Shaping a nanobody against a Blautia obeum leucine-rich repeat protein

The target, a leucine-rich repeat domain-containing protein from Blautia obeum, or possibly one domain of it: MSSVKVGRSVRLIGKQCFYGCKKLRTLNIQSPGLSQKYTGSNAFKGTPAKMKVYVPRKQAKNYKKLFLKRGMRKTVTFKGIR

The starting nanobody, which is the binder: QVQLVESGGGLVQAGDSLRLSCAASGRTFSLEIMAWFRQAPGKEREFVAAINRSGEIEYYADSVRGRFTISKDNAKNTVNLRMNSLKSEDTAIYYCAAAPRPLGGRLFEPGNRDYWGQGTQVTVSS

The site lies toward the target's N-terminus, with S2 through V6 and T26 in strands, and M1, G7 through V10, L12, Q16 through C21 and R25 in loops. Numbering is sequential along each chain and follows no antibody scheme. All structures and outcomes here come from computer models, and none is measured. Each variant is made from, and compared with, the working design, meaning the best one so far.

Does predicted binding go down after R106A/R113Y? No, it goes up. The starting binder has no reliable pose, whereas this variant settles against the target. Neither new CDR3 residue makes a steady contact, so the contacts do not explain the gain. Both mutations enter the working design.

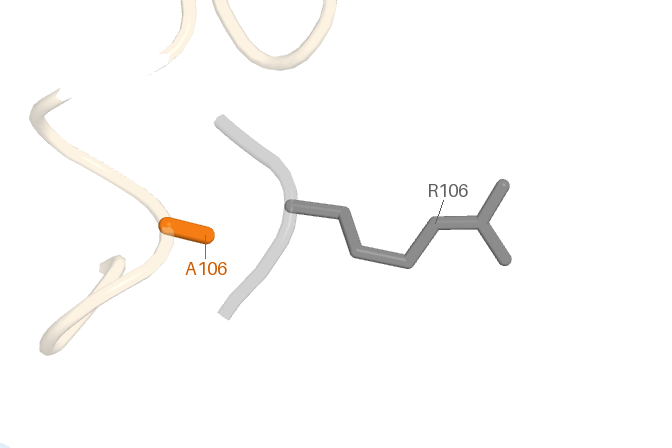
R106A is shown with the two binders superimposed and no target residue close enough to draw; in all close-ups, old side chains are gray, new ones orange and target residues blue. In every panel, a dashed line is a polar contact in that particular model; some don't hold up in repeat predictions, and the text doesn't count them.

How does E58A/L103R/G105S compare with the working design? It is predicted to underperform by a wide margin, and its pose is uncertain. In CDR2, E58 pairs backbones with target K5 and lies against it, while in CDR3, G105 hydrogen-bonds to the backbone of target Y19. L103 has no steady partner. Both anchors may suffer, but their effects cannot be separated.

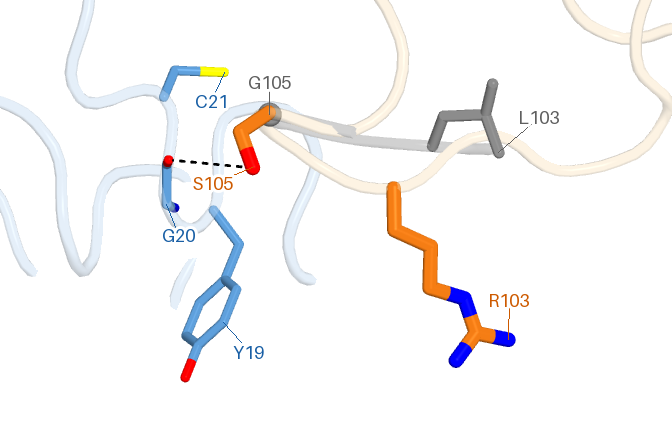
G105S and L103R are shown with target Y19, G20 and C21.

Should we expect G105P/P110A to boost binding? No, a decline is predicted, and no dependable pose emerges. Proline has no backbone NH and restricts the chain, which could disturb the hydrogen bond from G105 to target Y19 in this version of CDR3. P110 makes no steady contact, though replacing it might also reshape the loop.

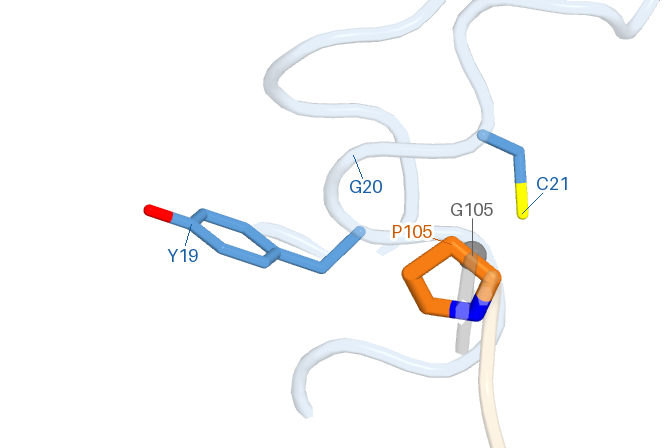
G105P is shown with target Y19, G20 and C21.

If the binder carried E56P/E58Y, would its predicted binding get stronger? No, it would weaken, with the placement left in doubt. E56 pairs backbones with target G7 and rests on V10, continuing the pairing of E58 with K5. Proline is poorly suited to such a strand-like arrangement, and tyrosine removes a negative charge beside the target's lysine.

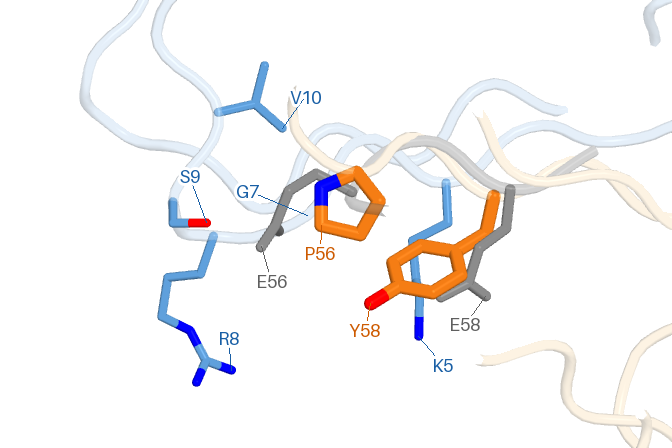
E56P and E58Y are shown with target K5 and G7 through V10.

Does modelled binding drop after I57F/Y59W? Yes, sharply, and the pose becomes unreliable. These CDR2 residues share a greasy patch: I57 touches target F18, while Y59 touches V4 and F18 and hydrogen-bonds to the C17 backbone. Enlarging both may crowd the patch, and tryptophan lacks the tyrosine hydroxyl.

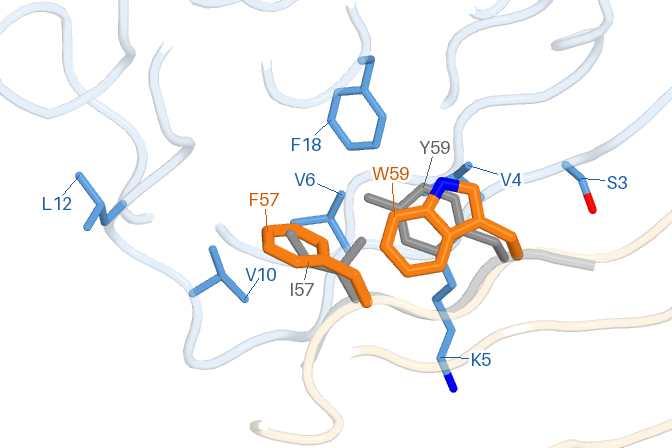
I57F and Y59W are shown with target S3 through V6, V10, L12 and F18.

How does G105W/F108T measure up against the working design? It probably underperforms, and the model cannot place it with confidence. Tryptophan adds great bulk where G105 approaches the backbone of target Y19. Small, polar threonine replaces the F108 ring that rests on target S2 and C21. Either could unseat CDR3.

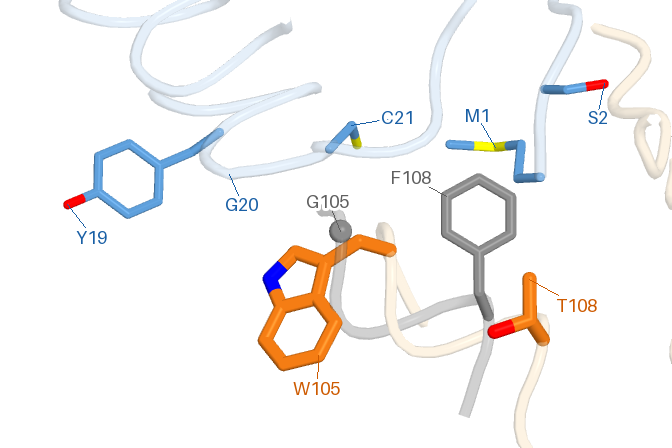
G105W and F108T are shown with target M1, S2 and Y19 through C21.

Is E56D/G105L likely to boost binding? No, expect a steep decline and an ill-defined pose. Aspartate keeps the charge of E56 but offers less carbon to lay against target V10. Leucine may also hinder the approach of position 105 to target Y19, so neither mutation can be singled out.

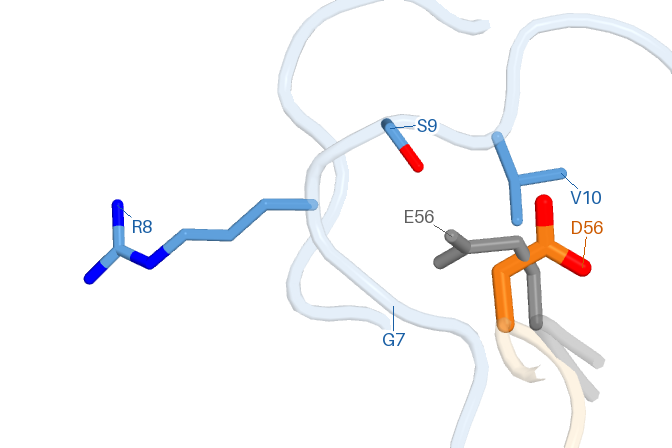
E56D is shown with target G7 through V10.

With I57F alone, would the binder be predicted to hold more tightly? No, its hold would weaken, and its position is uncertain. I57 already reaches target F18, as does the neighboring Y59. A reasonable inference is that this arrangement leaves too little room for a phenyl ring.

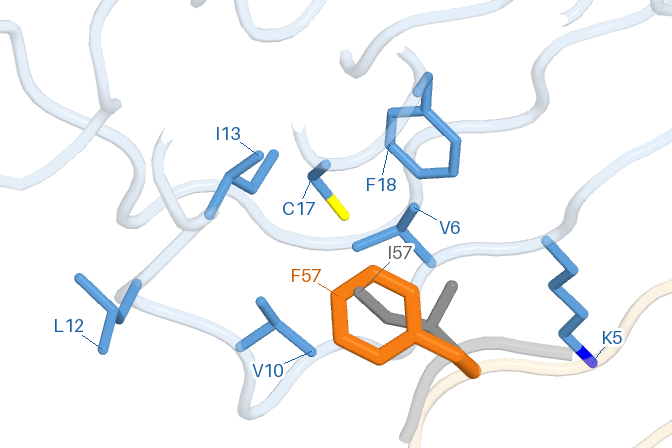
I57F is shown with target K5, V6, V10, L12, I13, C17 and F18.

Does predicted binding fall after E32L/G105P/F108L? Yes, it falls, and no clear pose remains. E32, in CDR1, has no steady target partner. Proline again alters the backbone that bonds to target Y19, and leucine offers target S2 and C21 less surface than F108 does. The individual effects are unresolved.

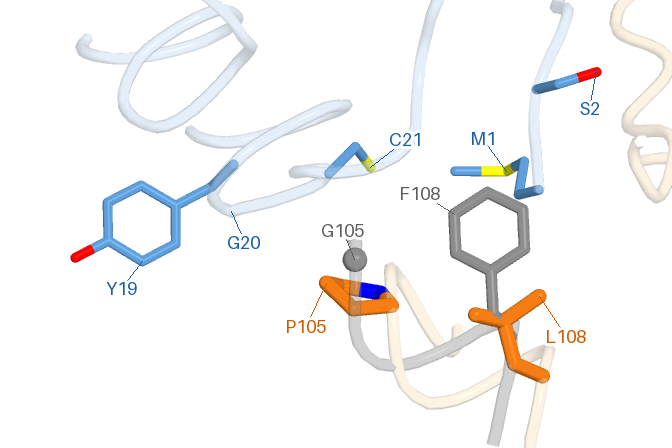
G105P and F108L are shown with target M1, S2 and Y19 through C21.

How does G104R/G105P/L107Q fare against the working design? It is predicted to outperform it by far. The glycines give up their backbone bonds to target Q16 and Y19. Instead, R104 lies along target Q16 and C17, and the P105 ring nestles against M1, F18 and C21, a nonpolar cluster that suits it. Position 107 has no steady contact before or after.

The rest of the interface shifts too. Binder F47 and Y59 now touch target M1, and Y60 pairs backbones with S2. Both I57 and Y59 lose their packing on target F18, and Y59 loses its bond to C17. Since G105P fares poorly with other partners, the gain seems to depend on the combination. All three mutations join the working design.

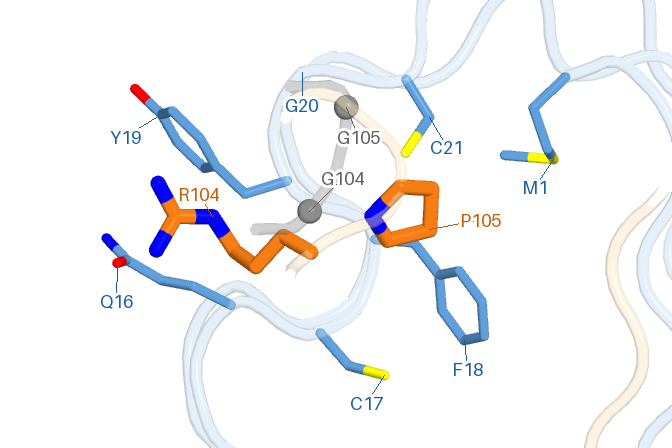
G104R and G105P are shown with target M1 and Q16 through C21.

Should we expect a boost from E56L/E58Q? No, a large decline is predicted. The backbone bonds to target G7 and K5 survive, and L56 touches S9 as well as V10, but Q58 no longer rests against K5. Two negative charges also vanish near target K5 and R8, which suggests that backbone pairing alone is not enough.

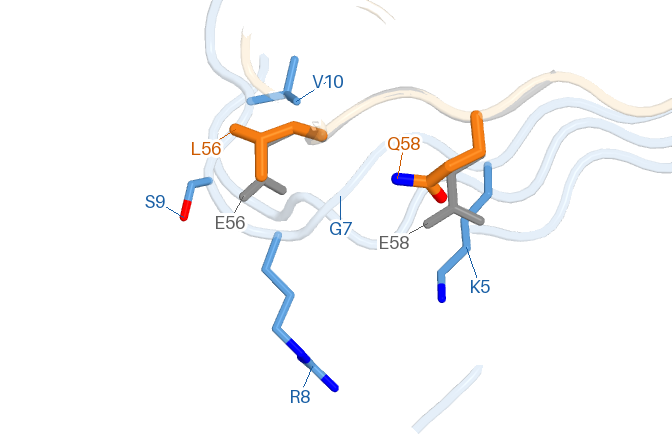
E56L and E58Q are shown with target K5 and G7 through V10.

If the binder carried I57T/A106G, would modelled binding strengthen? No, it would weaken greatly, leaving the pose in doubt. I57 now only grazes target V4, K5, V6 and V10, and A106 only brushes Y19 through C21. Threonine may be too polar among the valines, and glycine may loosen CDR3.

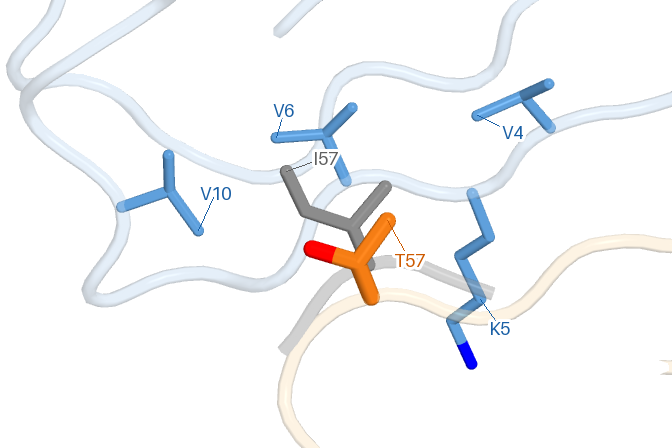
I57T is shown with target V4, K5, V6 and V10.

Does predicted binding go down after I57D/P105I? Yes, a long way, and the binder has no trustworthy placement. Aspartate puts a charge among the target's valines, where it would be costly to bury. Isoleucine is nonpolar but may not reproduce the compact fit of P105 against target M1, F18 and C21.

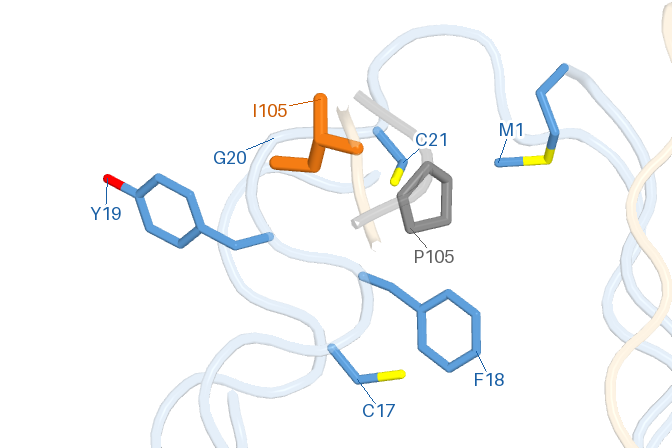
P105I is shown on the earlier design's pose with target M1 and C17 through C21.

How does E58D/P105L compare with the working design? It probably underperforms badly, and its pose is unsettled. The shorter aspartate keeps the charge of E58 but may not reach along target K5. Leucine is larger than proline and frees the backbone, possibly spoiling the fit against target M1, F18 and C21.

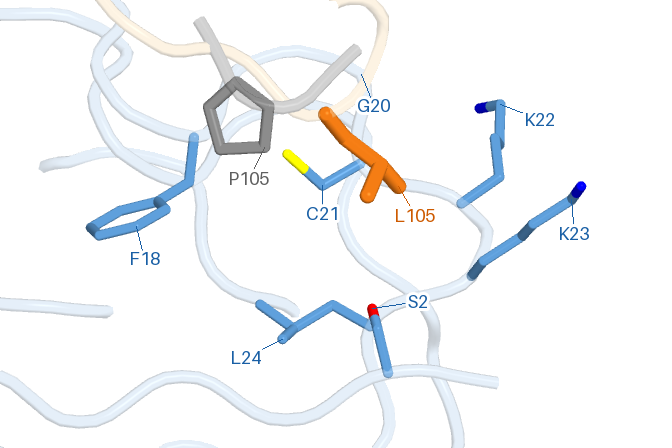
P105L is shown with target S2, F18 and G20 through L24.

Is a boost likely from E56N/E58S/P105V? No, expect a heavy decline, again without a dependable pose. Shorter, neutral side chains replace the glutamates lying against target V10 and K5. Valine is close to proline in size but cannot lock the backbone. The loss could arise in either loop.

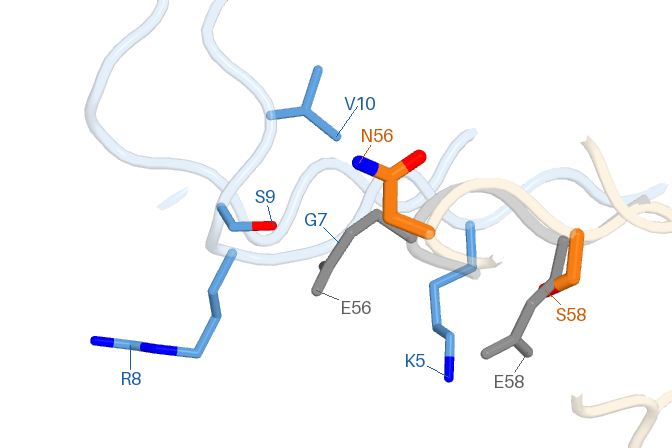
E56N and E58S are shown with target K5 and G7 through V10.

Would E109Q make predicted binding stronger? No, it would stay about the same. This CDR3 position makes no steady target contact as either residue, so its charge seems to matter little. The working design keeps E109.

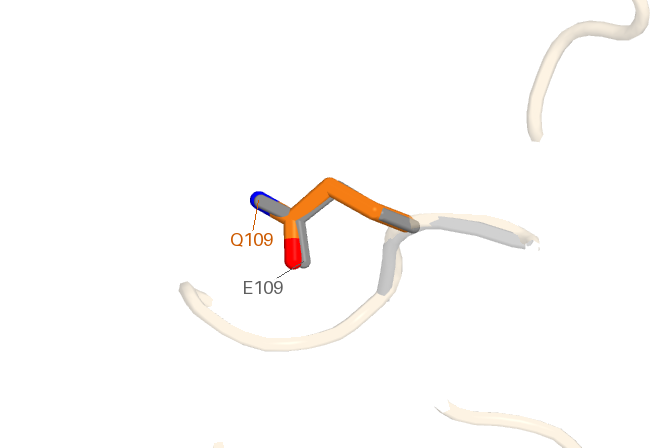
E109Q is shown with no target residue close enough to draw.

Does modelled binding decrease after E32L/R104G? Yes, markedly, and the pose becomes uncertain. Glycine removes the side chain that lies along target Q16 and C17 and makes CDR3 more flexible. That is a plausible cause, but E32L, although it replaces no steady contact, is never tested alone and may contribute.

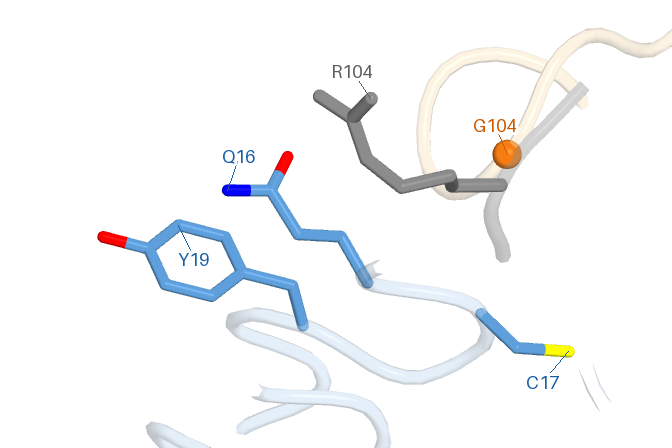
R104G is shown with target Q16, C17 and Y19.

How does I57F perform on the present working design? It is predicted to outperform it substantially. Where isoleucine only skims the valines, phenylalanine presses against target V6, V10 and F18. Binder E56 also settles onto target G7, while R65 comes near the like-charged target R25 without cancelling the gain. The same mutation hurts before CDR3 is remodelled, so the shift of I57 and Y59 away from target F18 probably opens room for the ring. I57F joins the working design.

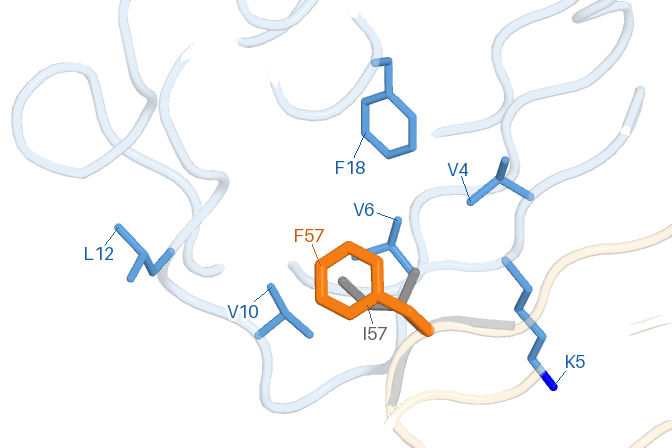
I57F is shown with target V4, K5, V6, V10, L12 and F18.

Should we expect P102Y to boost binding? No, expect essentially no change. In CDR3, P102 has no steady contact, and tyrosine only brushes target C17, apparently too lightly to help. The working design keeps P102.

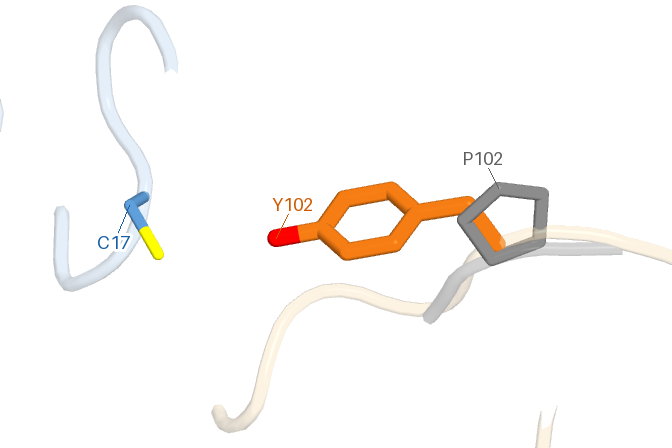
P102Y is shown with target C17.

The best design overall carries I57F/G104R/G105P/R106A/L107Q/R113Y, has a confidently modelled interface, and is predicted to bind far better than the start: QVQLVESGGGLVQAGDSLRLSCAASGRTFSLEIMAWFRQAPGKEREFVAAINRSGEFEYYADSVRGRFTISKDNAKNTVNLRMNSLKSEDTAIYYCAAAPRPLRPAQFEPGNYDYWGQGTQVTVSS

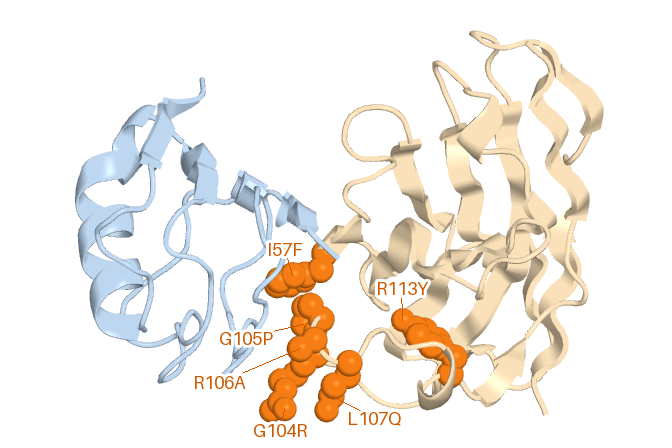
The final complex shows the target in pale blue, the binder in pale orange and the side chains that differ from the start as orange spheres.

The predictions favor a binder that runs alongside the target's first strand, with the backbones of E56, E58 and Y60 bonding to target G7, K5, and S2 and S3, respectively. Glutamate is preferred at 56 and 58, and E58 forms a salt bridge with target K5. Framework D62 adds hydrogen bonds to target S2 and a salt bridge with R25.

They also favor close nonpolar packing: F57 against target V6, V10 and F18, P105 against M1, F18 and C21, and F47, Y59 and F108 around M1. The long side chain of R104 lies beside target Q16. Avoid polar residues at 57, shortened or neutralized glutamates at 56 and 58, and open-chain replacements for P105, bearing in mind that these warnings come from combined mutations. Above all, judge each side chain in context, since the models favor F57 only once CDR3 has changed.